Mutating a nanobody against a phage-related protein

The target is a phage-related protein from Pseudomonadota.

Target sequence: MPTNTLVVADVTVRQDSQGRFNLNDLHTAAGGLKKHQPSNWLRSEQAVDLIAELDIPGIPGVSRIRGRSGGTFVVKELVYAYAMWISPKFHLEVIRSYDRLATKGVAVHHTAAEDVLNDPLKYMGAILDQARELQVM

Starting nanobody, numbered sequentially like the target: EVQLVESGGGLVQAGGSLRLSCVASGIDVRKGMFAWYRQPPGNERDWVATIFFSQLDYADSVKGRFTVSRDNAKNTLYLQMNSLEPEDTATYYCWDDGDDIWGQGTLVTVSS

Structure prediction before any mutation:
Amino acid sequence: MPTNTLVVADVTVRQDSQGRFNLNDLHTAAGGLKKHQPSNWLRSEQAVDLIAELDIPGIPGVSRIRGRSGGTFVVKELVYAYAMWISPKFHLEVIRSYDRLATKGVAVHHTAAEDVLNDPLKYMGAILDQARELQVM
Amino acid sequence: EVQLVESGGGLVQAGGSLRLSCVASGIDVRKGMFAWYRQPPGNERDWVATIFFSQLDYADSVKGRFTVSRDNAKNTLYLQMNSLEPEDTATYYCWDDGDDIWGQGTLVTVSS
Repeated sequence: MPTNTLVVADVTVRQDSQGRFNLNDLHTAAGGLKKHQPSNWLRSEQAVDLIAELDIPGIPGVSRIRGRSGGTFVVKELVYAYAMWISPKFHLEVIRSYDRLATKGVAVHHTAAEDVLNDPLKYMGAILDQARELQVM
Repeated sequence: EVQLVESGGGLVQAGGSLRLSCVASGIDVRKGMFAWYRQPPGNERDWVATIFFSQLDYADSVKGRFTVSRDNAKNTLYLQMNSLEPEDTATYYCWDDGDDIWGQGTLVTVSS
């Protein structure tokens, strides 16, 4: 069954008490490129509109905690959106997985390499780790 | 250039209400973290409230009495202050965390 943890390069991305994920940890673990700074994404009109769409009063989709142990924490939907923004490979696979589901009906094949529908956070973590390793070697 | 301009301060009786405005220029109030601070006469600047997207946080001393909000069409932040007490007397500032920019402040005096 799907995990509720996000791991990139064997590092677990921190969560707050509400289960939101630390986007700064994800950025660092995915290679830390300046163009992928979470603040840059959060200023985009697309991200702002997406956040407005998912927000419920009293239940923020985005939370910031100041200090060294802090950062910007986001709900799982925004983790996926951010990951799609920094990784075209992940983005395309999400699109294709949706298309396969919509075209082939209810049943989805389970393969070791394409577990995006059954364990999306784990699959996303693996893709981001692959991209980081290719850039660093 | 980023600029923040506060207004709406004045003299009000204890128990009264006042709404402060902070008009932003050069930055979008939908984006990033903004805060209200206050500086009582002869004292240091104290944190009052923070707004970051839909996340709202308040100092314990104002919780339940003050409400922060924004009007995206007017690019303006508000601080609604209810049940005012003499201890709320201060110059109120809005602050943009991203650029570390302060407004000029607006004076609120709460008389007993």

Nothing here was measured, and all structures and binding effects are computational predictions.

The first mutant combines Phe53→Leu in CDR2 with Asp97→Arg in CDR3. In the starting binder, Phe53 packs against target Leu42, Ile51 and Val62, and Asp97 forms a salt bridge with target Arg64. Engineered into the starting design, the mutations are predicted to loosen binding greatly, and the complex cannot be modelled reliably. Leucine may fill the hydrophobic patch less well, and arginine would face a like charge, but their effects cannot be separated. The starting design remains the current lead.

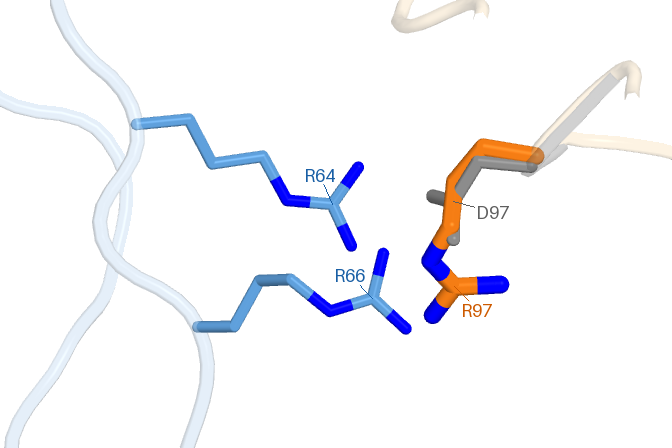
Asp97→Arg is overlaid on the earlier pose near target Arg64 and Arg66, with the old side chain gray, the new one orange and target residues blue. Only one of the repeated predictions is pictured each time, with dashes for its possible hydrogen bonds; the text follows the consensus of the predictions, so the two can differ.

Phe53→Met, made alone, replaces the same ring against target Leu42, Ile51 and Val62. Predicted binding strength seems lower than for the current lead, which is kept. The mutant has no well-defined position on the target. Methionine is hydrophobic but flexible, so the patch may need the broad, rigid face of a ring as well as nonpolar character.

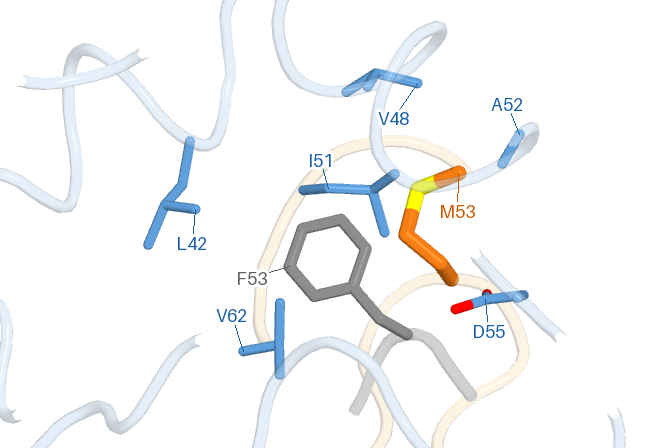
Phe53→Met is shown with target Leu42, Val48, Ile51 and Val62.

The next mutant pairs Met33→Glu in CDR1 with Ser54→Ala in CDR2. Met33 rests against target Arg64, while Ser54 touches and hydrogen-bonds to target Asp55. According to the prediction, this mutant should bind more tightly than the current lead, and both mutations are carried forward. Glu33 forms salt bridges with target Arg64 and Arg66, and Ala54 gives up the hydrogen bond but packs against target Asp55 and Pro60. Charge pairing and a snug methyl group could both help, although neither is tested alone.

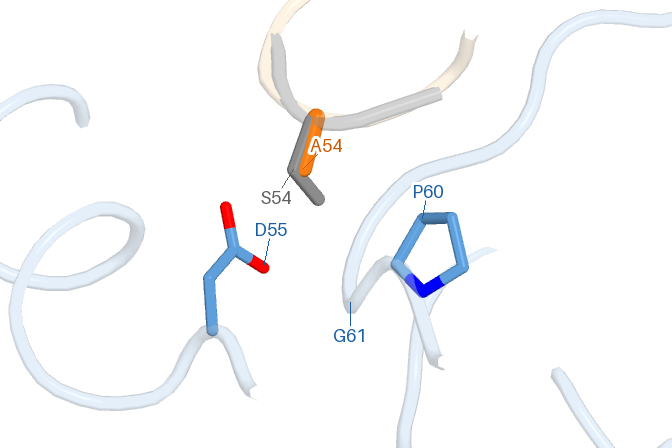
Ser54→Ala is shown with target Asp55, Pro60 and Gly61.

Arg30→Ser shortens a CDR1 residue that forms salt bridges with target Glu45 and Asp49 and lies against target Val48, all helical residues. With this mutation applied, predicted binding is sharply reduced, and the lead stands. No dependable arrangement of the two proteins emerges. Arginine probably does two jobs here, pairing its charged tip with the acids and laying its hydrocarbon stem on the valine, and serine is too short and uncharged to substitute.

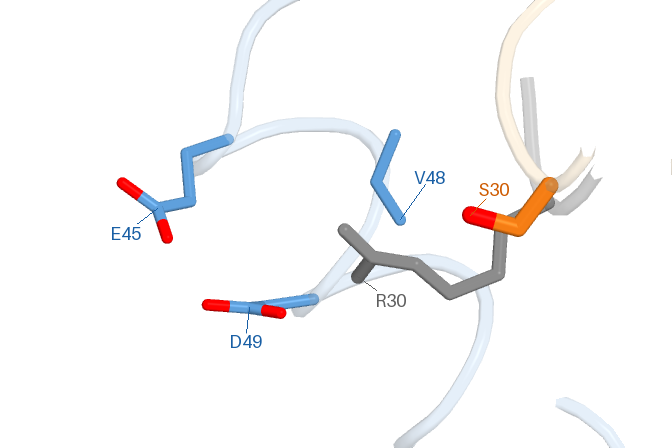
Arg30→Ser is shown with target Glu45, Val48 and Asp49.

Phe52→Trp and Phe53→Leu alter neighboring CDR2 rings. Phe52 covers the target strand residues Val62, Ser63, Arg64 and Thr72, while Phe53 meets target Leu42, Ile51 and Val62. Compared with the current lead, predicted binding is much weaker, and neither mutation is kept. The docking geometry becomes uncertain. Tryptophan may be too bulky, but the leucine also appeared in an earlier weakened mutant and could account for the loss by itself.

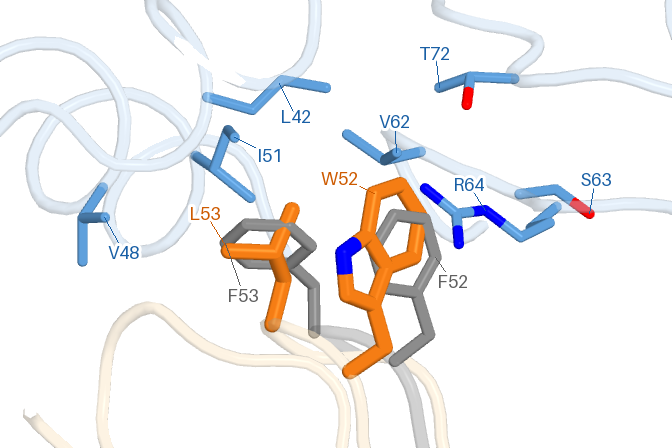
Phe52→Trp and Phe53→Leu are shown with target Leu42, Ile51, Val62, Arg64 and Thr72.

Phe53→Ser is combined with Gly98→Glu, removing the ring from the target's hydrophobic patch and changing a CDR3 glycine that makes no steady contact. In the model, this mutant engages the target far less strongly than the current lead, which is retained. Its placement is unreliable. A small polar serine would leave target Leu42, Ile51 and Val62 uncovered, a plausible cause, while the part played by Glu98 is unknown.

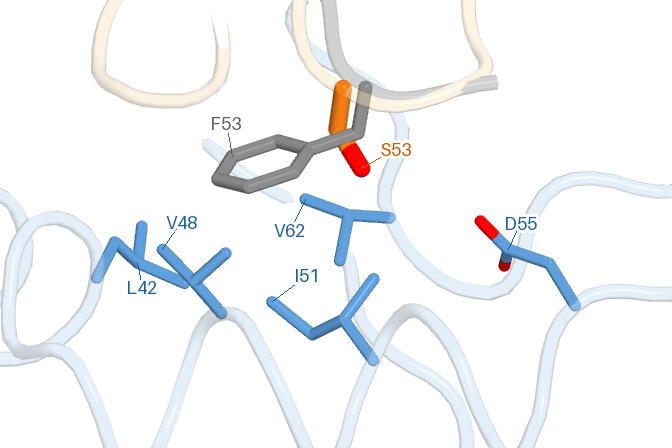
Phe53→Ser is shown with target Leu42, Val48, Ile51 and Val62.

Phe53→Trp and Ala54→Lys enlarge adjacent residues, the first seated on the target's hydrophobic patch and the second against target Asp55 and Pro60. Introduced into the current lead, the pair is predicted to loosen binding substantially and is discarded. Modelling does not settle on a bound structure. Although tryptophan remains aromatic and lysine could in principle pair with target Asp55, either may be too large for the space available.

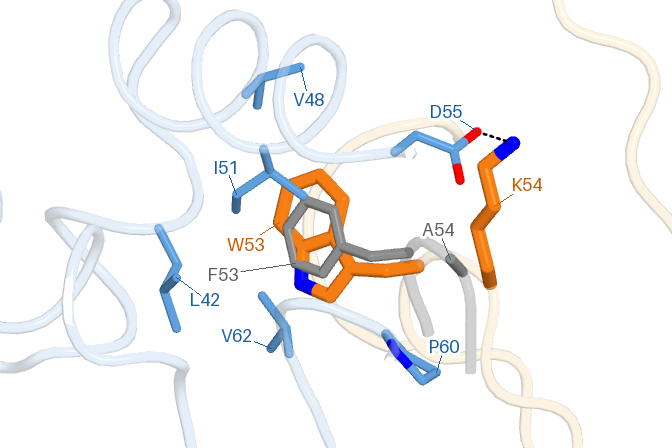
Phe53→Trp and Ala54→Lys are shown with target Leu42, Ile51, Asp55, Pro60 and Val62.

Another mutant joins Asp57→Arg in CDR2 to Asp97→Glu in CDR3. Asp57 has no lasting contact with the target, whereas Asp97 now forms salt bridges with both target Arg64 and Arg66. Computed binding strength seems higher than for the current lead, so this mutant takes its place. Glu97 pairs with target Arg64 alone, and Arg57 only grazes that same residue. These contacts do not explain the gain. The longer acid may reach its partner more comfortably, but neither mutation can be credited individually.

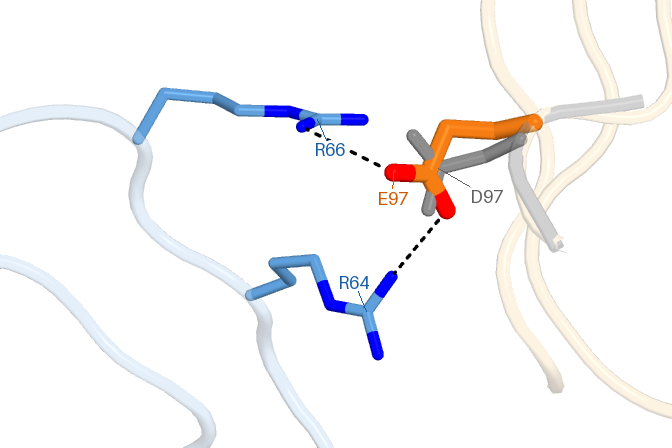
Asp97→Glu is shown with target Arg64 and Arg66.

Asp28→Met and Arg57→Asn each remove a charge. Asp28, in CDR1, lies near the similarly charged target Glu45, and Arg57 brushes target Arg64. The mutant should, by prediction, bind less tightly than the current lead, which stays in place. Met28 makes only slight contact with target Glu45, Asn57 has no steady partner, and the binder's Phe53 picks up target Val48. Relieving repulsion would ordinarily help, so the contacts offer no clear reason for the decline. Arg57 may contribute more than its light touch suggests, or methionine may suit CDR1 poorly.

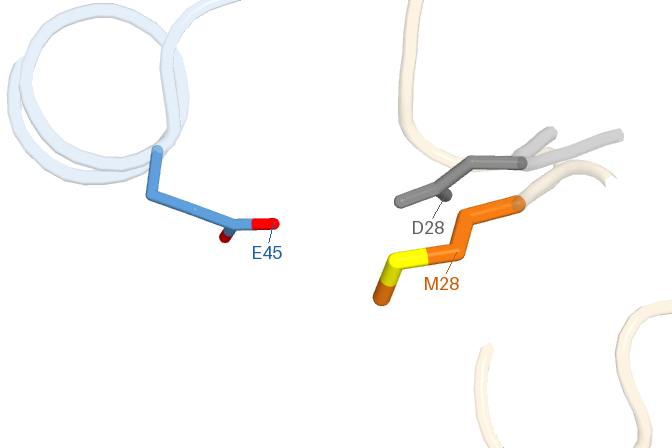
Asp28→Met is shown with target Glu45.

Gln55→Glu changes a CDR2 residue that packs against target Pro60, Ser63 and Arg64 and hydrogen-bonds to Ser63 and the Arg64 backbone. With the mutation applied, predicted binding is roughly maintained, and the lead keeps its glutamine. Glu55 preserves the hydrogen bonds and the packing on target Pro60 and Ser63, though not the packing on Arg64. The binder's Arg57 gains a hydrogen bond to that arginine's backbone. The similar shape of glutamate probably allows the exchange, while its charge finds no salt bridge.

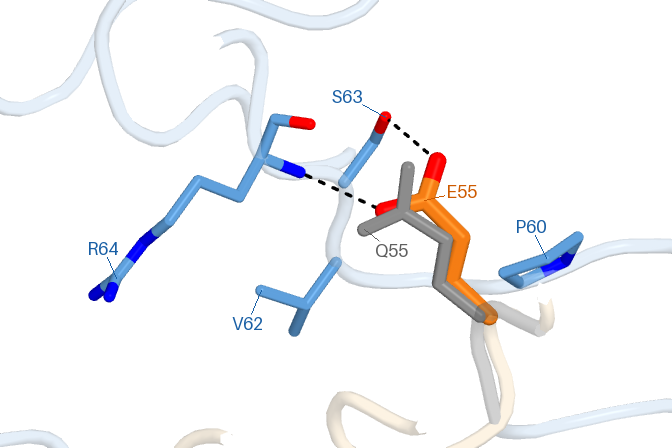
Gln55→Glu is shown with target Pro60, Ser63 and Arg64.

Phe52→Tyr and Gln55→Met both face the target's strand residues. Phe52 lies on target Val62, Arg64 and Thr72, and Gln55 supplies the packing and hydrogen bonds just described. Against the current lead, predicted binding is about equivalent, and the mutations are not adopted. Tyr52 holds target Val62 and Arg64 but loses Thr72. Met55 keeps the packing without the hydrogen bonds, and the binder's Arg57 again bonds to the target Arg64 backbone. Shape may matter more than polarity at binder position 55, although compensation among these changes is possible.

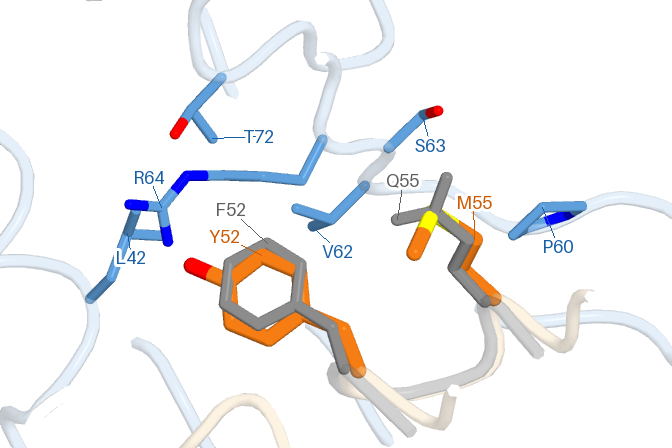
Phe52→Tyr and Gln55→Met are shown with target Pro60, Val62, Ser63, Arg64 and Thr72.

Phe53→Pro and Ala54→Arg replace the ring on target Leu42, Ile51 and Val62 and the methyl group beside target Asp55 and Pro60. The modelled mutant engages the target much less strongly than the current lead and is set aside. No trustworthy complex is obtained. Proline offers less surface and may distort the CDR2 backbone, while arginine may crowd its neighbors. As with the lysine mutant, the simultaneous loss of Phe53 prevents a separate verdict on binder position 54.

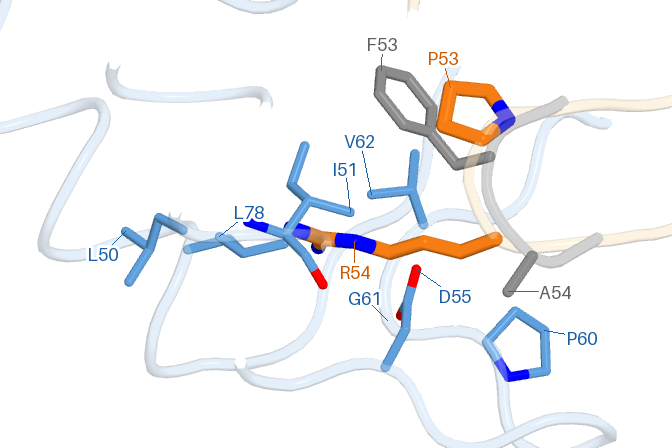
Phe53→Pro and Ala54→Arg are overlaid on the earlier pose near target Ile51, Asp55, Pro60 and Val62.

Phe53→Gln, on its own, puts an amide where the ring meets target Leu42, Ile51 and Val62. Built into the current lead, it is predicted to loosen binding severely, so phenylalanine stays. The binding orientation is left in doubt. Glutamine resembles methionine in length and flexibility yet fares worse against its own lead, probably because its polar end would shed water without finding hydrogen-bond partners among these side chains.

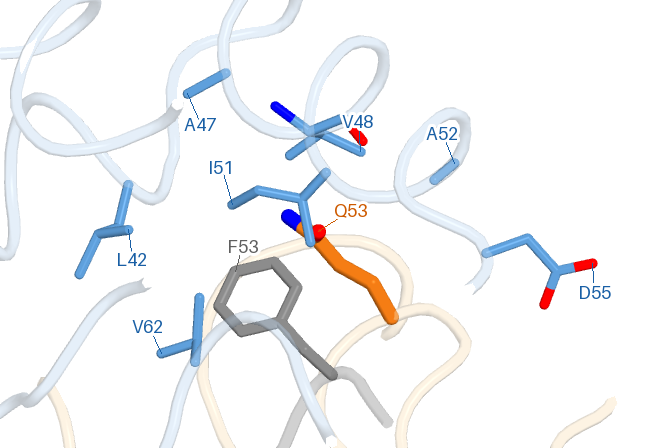
Phe53→Gln is shown with target Leu42, Val48, Ile51 and Val62.

Phe34→His changes a CDR1 residue that makes no sustained contact with the target. Predicted binding strength seems higher than for the current lead, and the mutant becomes the new lead. His34 has no steady target contact either, so direct interactions cannot account for the improvement. It may act indirectly, perhaps by adjusting the binder's loop around its neighbor Glu33.

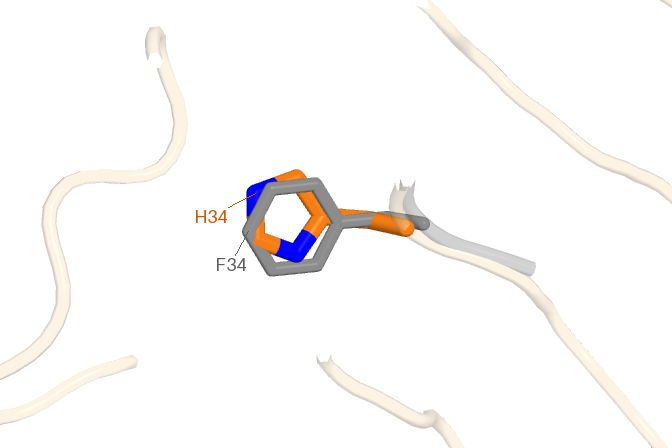
Phe34→His is shown with no target residue close enough to be drawn.

Phe53→Arg replaces a ring that now packs against target Val48 as well as Leu42, Ile51 and Val62. The mutant is expected to bind far less tightly than the current lead, which is unchanged. It cannot be positioned on the target with any certainty. Burying a charge among nonpolar side chains is costly, and arginine's flat end group appears to be no substitute for a phenyl ring.

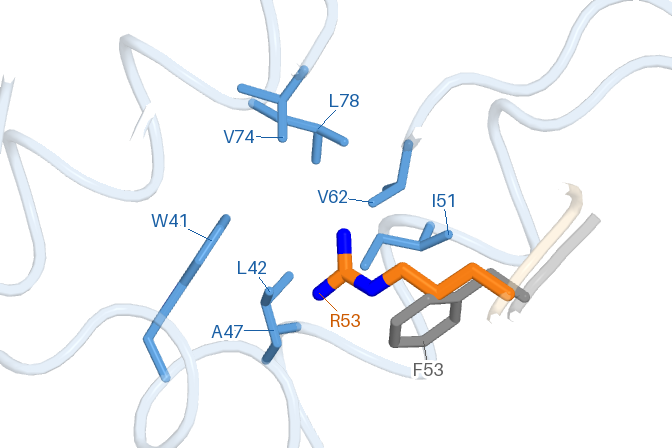
Phe53→Arg is overlaid on the earlier pose near target Trp41, Leu42, Ile51 and Val62.

Gly32→His in CDR1 is paired with Phe52→Arg in CDR2. Gly32 lightly touches target Arg43, and Phe52 rests on target Val62, Arg64 and Thr72. With both applied, predicted binding is greatly reduced, and the lead is retained. The model yields no convincing bound arrangement. Arg52 would trade aromatic packing for a positive charge beside target Arg64, and histidine may not fit where glycine sat. Either could be responsible.

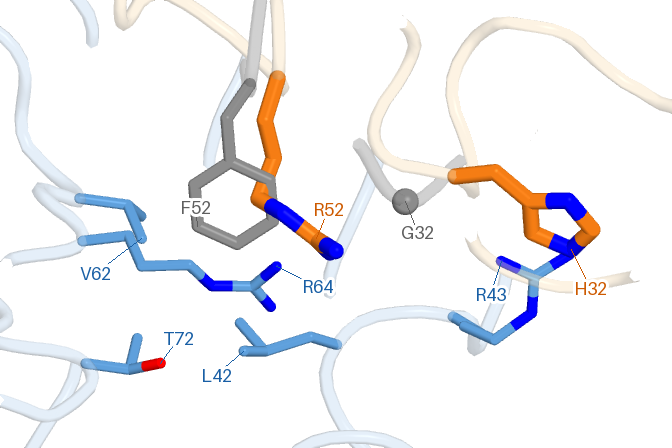
Phe52→Arg and Gly32→His are overlaid on the earlier pose near target Arg43, Val62, Arg64 and Thr72.

The best design overall carries Met33→Glu, Phe34→His, Ser54→Ala, Asp57→Arg and Asp97→Glu. It is predicted to bind far better than the starting nanobody, although its interface is modelled with only moderate confidence.

Final sequence: EVQLVESGGGLVQAGGSLRLSCVASGIDVRKGEHAWYRQPPGNERDWVATIFFAQLRYADSVKGRFTVSRDNAKNTLYLQMNSLEPEDTATYYCWDEGDDIWGQGTLVTVSS

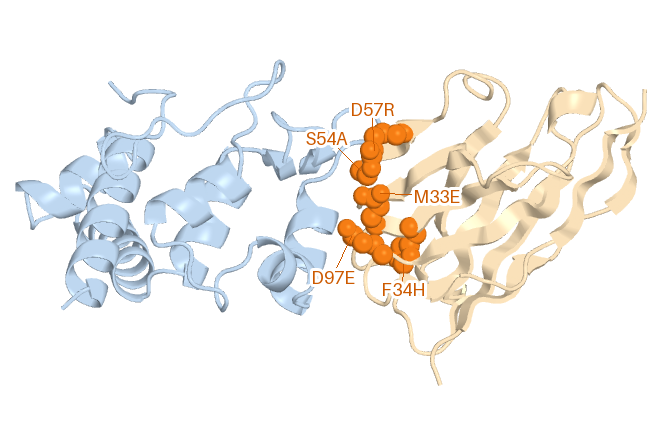
The final complex is shown with the target pale blue, the binder pale orange and the mutated side chains as orange spheres.

For this target, the predictions favor a hydrophobic center with complementary charges on either side. Binder position 53 calls for phenylalanine against target Leu42, Val48, Ile51 and Val62, since every mutant lacking it fares worse. Beside it, position 52 suits phenylalanine, and apparently tyrosine, over target Val62 and Arg64. The target's acidic helical surface favors long, positive side chains: binder Arg30 pairs with Glu45 and Asp49, and Lys31, which was never varied, pairs with Glu45 and hydrogen-bonds to the Arg43 backbone. Target Arg64 favors acids, supplied by binder Glu33 and Glu97.

Alanine fits binder position 54, and position 55 tolerates glutamine, glutamate or, alongside Tyr52, methionine. His34 is favored for reasons the contacts do not reveal, and Arg57 belongs to the best design despite lying near the like charge of target Arg66. The predictions argue most clearly against replacing Phe53 or shortening Arg30 to serine. More tentatively, because these occur only in double mutants, they discourage arginine at binder positions 52 and 97, tryptophan at 52, and large side chains at 32 and 54.